Minibinder design against a Chitinophagaceae DUF4265 protein

The target is a DUF4265 domain-containing protein from Chitinophagaceae, and the sequence used may be one domain of it.

Target sequence: MSNSKIVFTFSDINGDRHIENLWASQNGTCFRIENIPFFTPGIAYGDIVSVKEINGVLHFEQLIEPSGHSTVQMVFREEEDIIPSMKELEQMGCAWEASSSNKLIALNIPYDVQYAMVLNYLENGDEELKWTFREACMNHN

The site consists mostly of strands, with neighbouring loops and part of a helix, and mixes nonpolar and charged side chains. The starting design is a 79-residue minibinder that faces it with its second and third helices.

Starting sequence: MKIFSEEDLEELLRFLEEISEYLYERYPDSEAVIRFRREMRFFRFLIEEAENEEEREQIRAKLIHWMEERLEEILEELQ

Modelled complex:
Amino acid sequence: MSNSKIVFTFSDINGDRHIENLWASQNGTCFRIENIPFFTPGIAYGDIVSVKEINGVLHFEQLIEPSGHSTVQMVFREEEDIIPSMKELEQMGCAWEASSSNKLIALNIPYDVQYAMVLNYLENGDEELKWTFREACMNHN
Amino acid sequence: MKIFSEEDLEELLRFLEEISEYLYERYPDSEAVIRFRREMRFFRFLIEEAENEEEREQIRAKLIHWMEERLEEILEELQ
């Protein structure tokens, strides 16, 4: 991934707080997000965003065009459950990335995958205490 | 809420967990409330996996941002 990094922050009463950096490829004057966010809400793989360059660093400015994909962020209780569960989600059409953090997984749900089917699977695993999850970017319907 | 120790973050989490249960008792069919309640466990897991103060500070910032977004969503749904 020979792409640019875009810094994502948000402001609170204490000032600007860094969320994470996302990889992106240049798309004209905008950038296409090239990885699945682990922490950033409201952004999905493939989104087109604008940036503001400050001292040579690209900072997220605005979502320009949503890809239509949705993002779910998962934390597993046990590492050994990650691969079997991700294989099931891949069979449903999802993609995923592992963080350097032990049990944190970023899940991409493509726009043409039935969200309700994936959500039902995620809720079942949550009820079984296999993982927890956050619906970070809900672009489906 | 400028400086959080480990105990301060735990207190914030317990407070948010209490709010989530209160809202769920009042609005058990609200998708926003159900989501808020479920996602509280996501942050609980992140806290449990944190190994040092730097990670805990990063989780605190994400928790505050998440809390503001989800509470705003709940207020919009329930108005």

All structures and binding outcomes here are computed, and none has been checked by experiment. Each step makes one substitution in the binder and is compared with the template, meaning the best design so far.

Step 1. p.Leu46His: a far worse binder, by prediction. In the template, Leu46 of helix 2 rests against target Val75. With histidine, the complex cannot be placed reliably, probably because a polar ring is a poor partner for this nonpolar surface. Leucine stays.

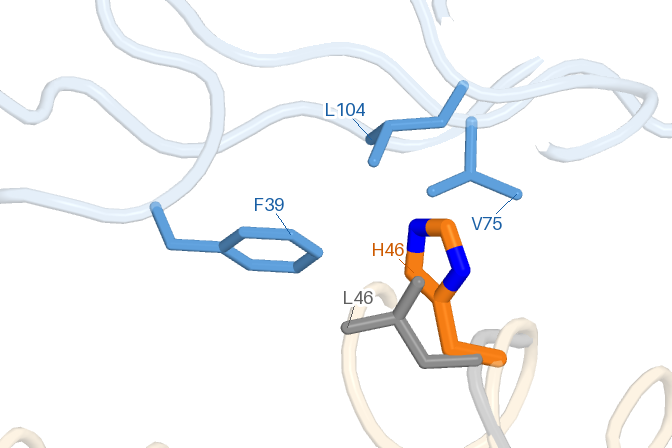
p.Leu46His on the template's pose, near target Phe39, Val75 and Leu104, with the old side chain gray, the new one orange and target residues blue. Dashes in these pictures mark polar contacts in a single prediction; some don't hold up in repeat predictions, and the text doesn't count them.

Step 2. p.Met1Phe makes predicted binding about the same. The binder's N-terminal methionine only grazes target Asn14, and phenylalanine finds no lasting partner. There seems to be little at stake at this loop position, and the template is unchanged.

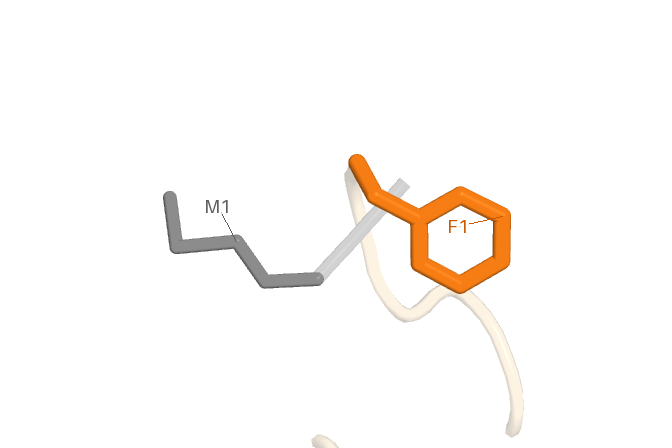
p.Met1Phe, with the old binder laid onto the new pose and no target residue close enough to draw.

Step 3. When you put p.Glu49Met into the binder, predicted affinity for the target rises. Glu49, in helix 2, forms a salt bridge with target Lys103, whereas methionine lies against that same lysine. Lysine has a long hydrocarbon stem, and nonpolar contact with it may be worth more than a charge pair that competes with water. This variant becomes the template.

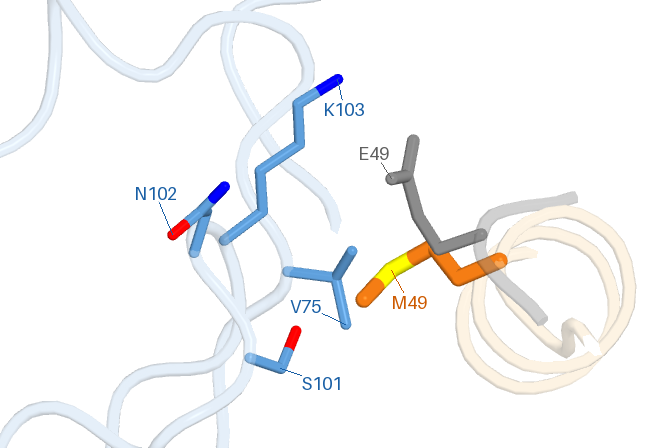
p.Glu49Met with target Val75, Ser101, Asn102 and Lys103.

Step 4. p.Leu46Arg is likely, relative to the template, highly detrimental to binding the target. Binder Leu46 now touches target Phe39 as well as Val75, and the arginine variant yields no dependable model of the complex. Burying a charge among these hydrophobic residues is presumably costly, so leucine is kept.

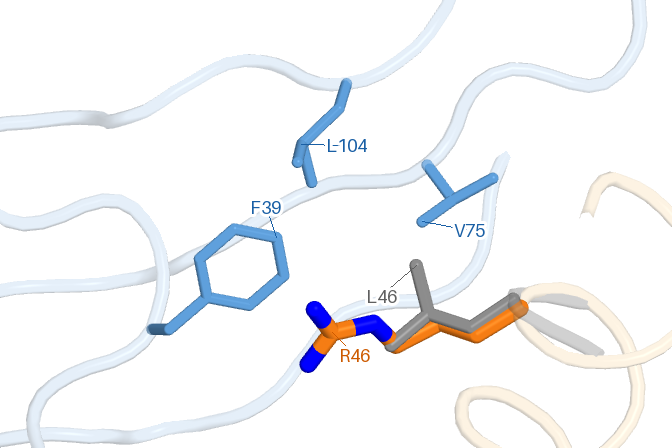
p.Leu46Arg on the template's pose, with target Phe39, Val75 and Leu104.

Step 5. When p.His65Arg is introduced into the template, modelled binding to the target declines sharply. His65, in helix 3, sits against target Phe10 and Pro41; with arginine, the binder's placement becomes uncertain. A compact ring may suit these neighbours better than a long, charged chain. Histidine remains.

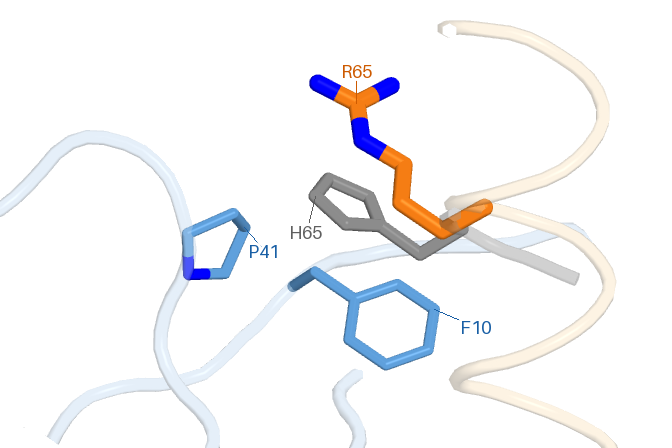
p.His65Arg with target Phe10 and Pro41.

Step 6. p.Trp66Tyr: a worse binder in the prediction. Trp66 of helix 3 leans on target Arg134, and the tyrosine variant has no well-defined bound position. The larger indole may cover the arginine better or support the binder's own helices. The substitution is dropped.

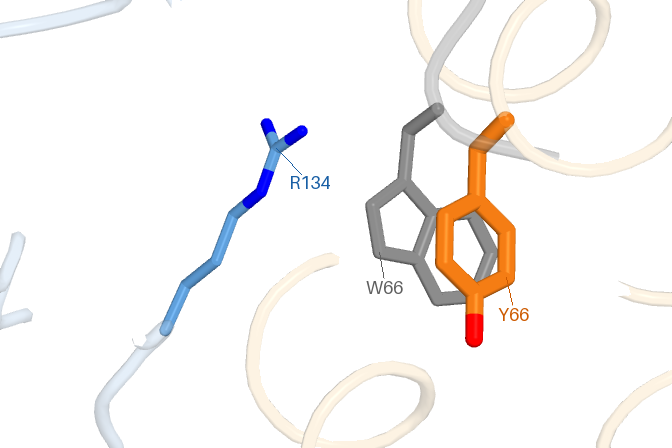
p.Trp66Tyr with target Arg134.

Step 7. p.Ile64Glu makes computed binding stronger. Ile64, in helix 3, has no consistent target contact, while glutamate comes near target Asp12, a like charge. Elsewhere, the backbone of binder Phe42 gains a hydrogen bond to target Thr132, and binder His65 loses touch with target Pro41. These contacts do not clearly explain the gain. Glu64 joins Met49 in the template.

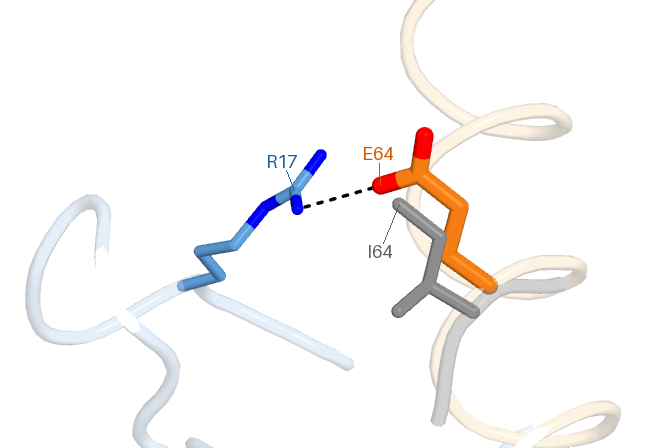
p.Ile64Glu with target Arg17.

Step 8. When you put p.Gln58Arg into the binder, expected affinity for the target falls steeply. Gln58 of helix 3 makes no regular contact with the target, yet arginine leaves the complex without a reliable arrangement. The contacts offer no explanation, and glutamine is retained.

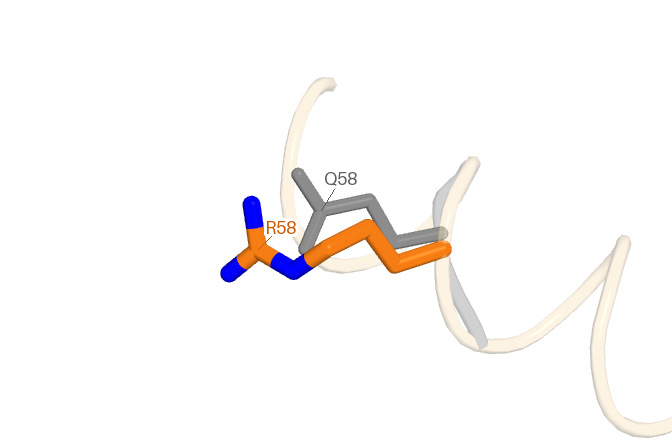
p.Gln58Arg on the template's pose, with no target residue close enough to draw.

Step 9. p.Glu69Ser is likely to be very harmful to binding compared with the template. Glu69, also in helix 3, only brushes target Pro41, too little to explain why the serine variant cannot be positioned with confidence. Serine's lower helix propensity is one possible cause. Glutamate stays.

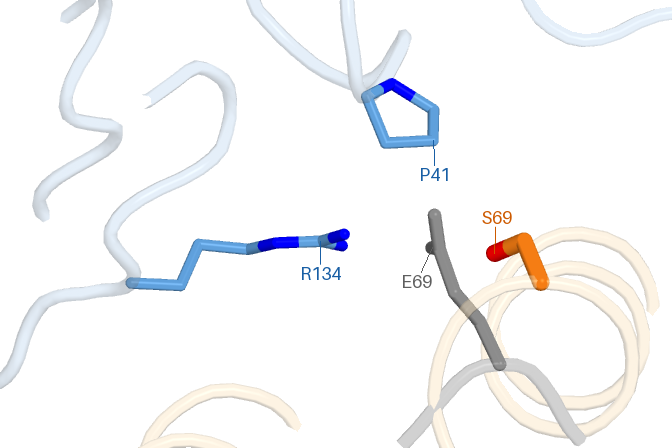
p.Glu69Ser with target Pro41 and Arg134.

Step 10. When p.Phe45Asp is introduced into the template, predicted binding improves greatly. Phe45 of helix 2 lies against target Val75, Arg77 and Thr132. Aspartate keeps contact with Val75 and Thr132, forms a salt bridge with Arg77 and hydrogen-bonds to Thr132. Binder Leu46 also reaches target Leu104, though the backbone hydrogen bond from binder Phe42 is lost. The carboxylate appears to satisfy polar groups that the ring could only cover, and Asp45 is carried forward.

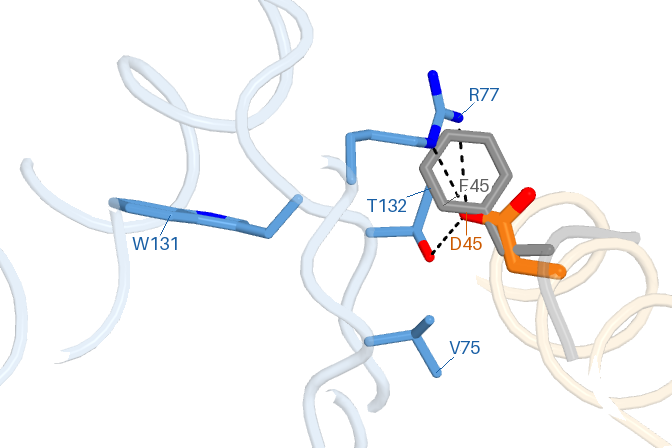
p.Phe45Asp with target Val75, Arg77, Trp131 and Thr132.

Step 11. p.Phe42Thr: a much poorer predicted binder. From helix 2, Phe42 nestles among target Gln73, Met74, Val75, Leu104, Thr132, Phe133 and Arg134. With threonine, no convincing complex emerges, probably because the small side chain leaves much of this space empty. The template keeps phenylalanine.

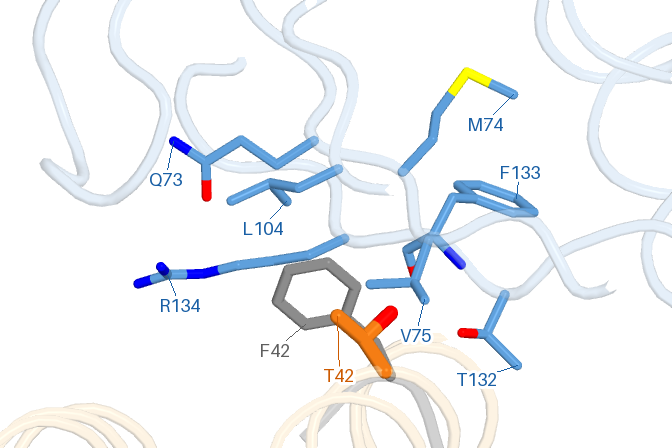
p.Phe42Thr on the template's pose, with target Gln73, Met74, Val75, Leu104, Thr132, Phe133 and Arg134.

Step 12. p.Ile59Val makes modelled binding essentially no different. Neither residue has a stable target contact at this helix 3 position, so the loss of one carbon seems to go unnoticed at the interface. Isoleucine remains.

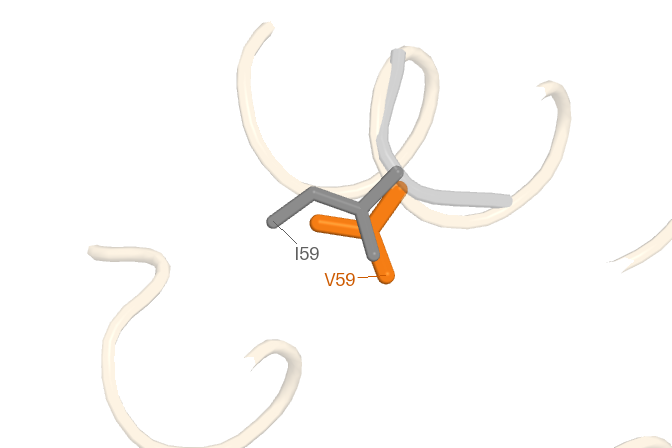
p.Ile59Val, with no target residue close enough to draw.

Step 13. When you put p.Leu46Arg into the current template, predicted affinity drops heavily. Binder Leu46 by now contacts target Phe39, Val75 and Leu104, and arginine again gives no trustworthy placement. Together with steps 1 and 4, this suggests that the patch needs a nonpolar partner. Leucine is retained.

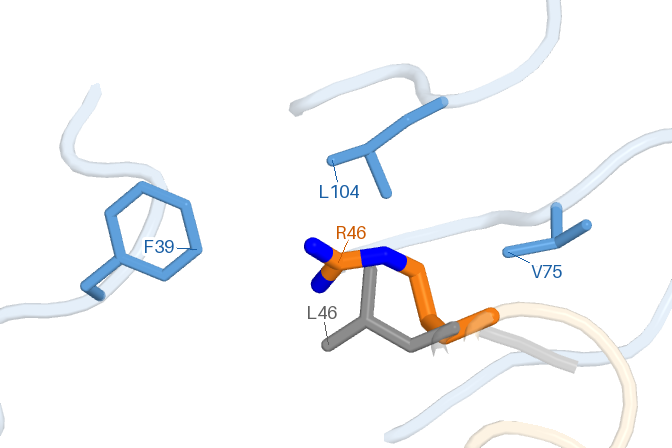
p.Leu46Arg with target Phe39, Val75 and Leu104.

Step 14. p.Glu39Asp is likely to be strongly detrimental to binding relative to the template. Glu39 of helix 2 rests on target Arg134 and hydrogen-bonds to the backbone of target Glu135, despite their like charges. Aspartate keeps the Arg134 contact but loses both the hydrogen bond and the close approach of charges, presumably because it is shorter.

The wider interface shifts too. Binder Leu46, Lys62 and His65 lose target Phe39, Ile19 and Phe10, respectively, while binder Lys2, Met49 and Gln58 pick up target Asn14, Leu104 and Phe39. The template is unchanged.

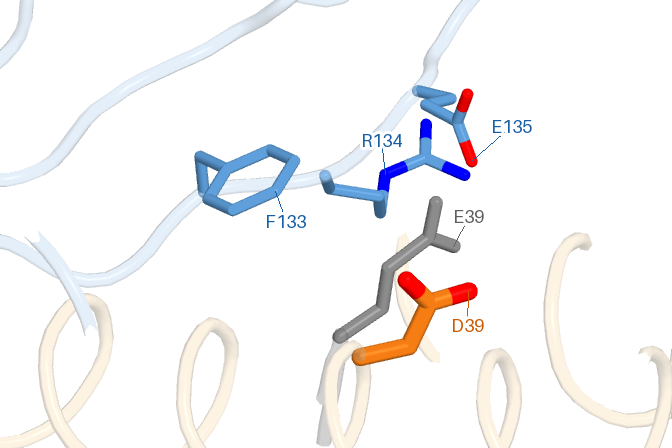
p.Glu39Asp with target Phe133, Arg134 and Glu135.

Step 15. When p.Phe42Leu is introduced into the template, computed binding declines severely. The extensive contacts of binder Phe42, from target Val75 and Leu104 across to Arg134, give way to an uncertain complex. Since both leucine and threonine fare badly, the pocket seems to need the ring's size and flat shape as well as hydrophobicity. Phenylalanine stays.

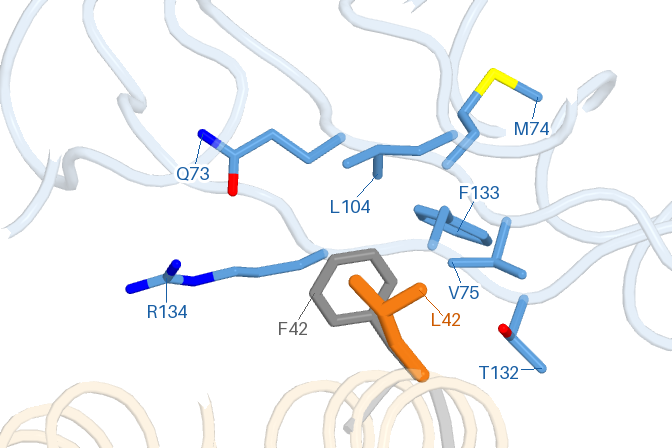
p.Phe42Leu on the template's pose, with target Gln73, Met74, Val75, Leu104, Thr132, Phe133 and Arg134.

Step 16. p.Glu39Lys: a far weaker binder, as modelled. Lysine could in principle pair with target Glu135, but the variant has no reliable bound position. It cannot accept the backbone hydrogen bond, and it would bring positive charge beside target Arg134. With step 14, this suggests that both reach and the carboxylate matter. Glutamate is kept.

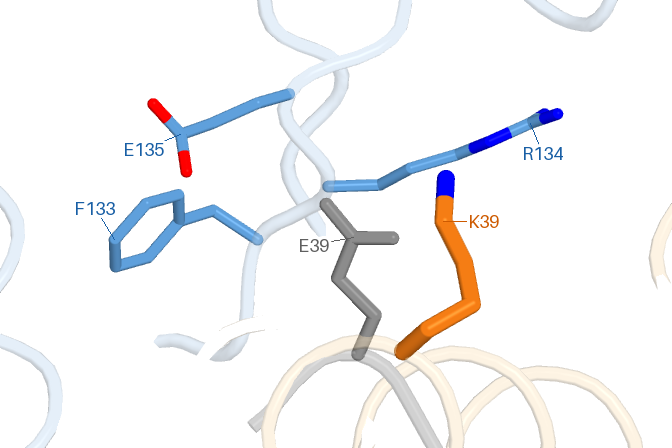
p.Glu39Lys on the template's pose, with target Phe133, Arg134 and Glu135.

Step 17. p.Met1His makes predicted binding roughly no different. Binder Met1 now rests on target Asn14, which histidine only skims. As in step 2, this terminal contact appears to contribute little, and methionine remains.

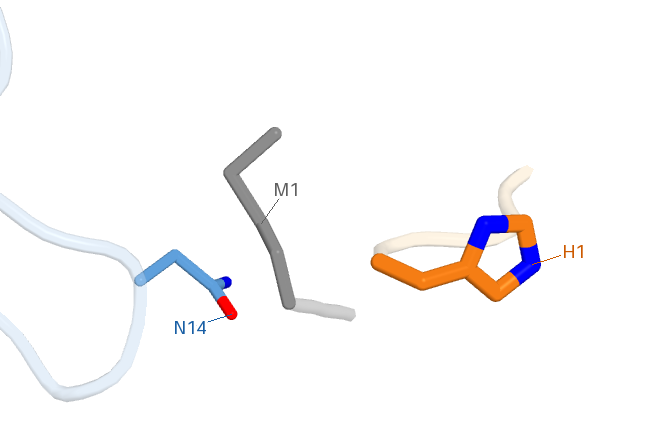
p.Met1His with target Asn14.

The best design overall is the template from step 10, carrying p.Phe45Asp, p.Glu49Met and p.Ile64Glu. It is predicted to bind far better than the starting design, with a confidently modelled interface.

Final sequence: MKIFSEEDLEELLRFLEEISEYLYERYPDSEAVIRFRREMRFFRDLIEMAENEEEREQIRAKLEHWMEERLEEILEELQ

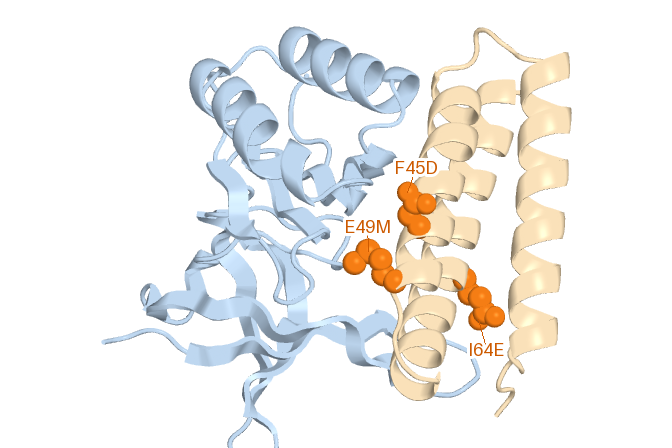
The final complex, with the target pale blue, the binder pale orange and side chains that differ from the start as orange spheres.

The predictions favor a binder with a hydrophobic centre on helix 2: phenylalanine at 42 in the pocket around target Val75, Leu104 and Phe133, and leucine at 46 against target Phe39, Val75 and Leu104. Beside these, they favor aspartate at 45 for target Arg77 and Thr132, and glutamate at 39 to reach the backbone of target Glu135. Methionine is preferred to glutamate at 49, where it ends up against target Val75. Binder Arg35, Arg38 and Arg41 form salt bridges with the target's acidic residues among Glu123, Asp126 and Glu135, although no step tests them.

On helix 3, the predictions favor keeping His65 against target Phe10 and Trp66 over tyrosine. Gln58, Glu64 and Glu69 are also preferred, for reasons the contacts leave unclear, while positions 1 and 59 tolerate the changes tried. The changes to avoid are smaller side chains at 42, polar or charged ones at 46, a shorter or positive one at 39, arginine at 58 or 65, and serine at 69.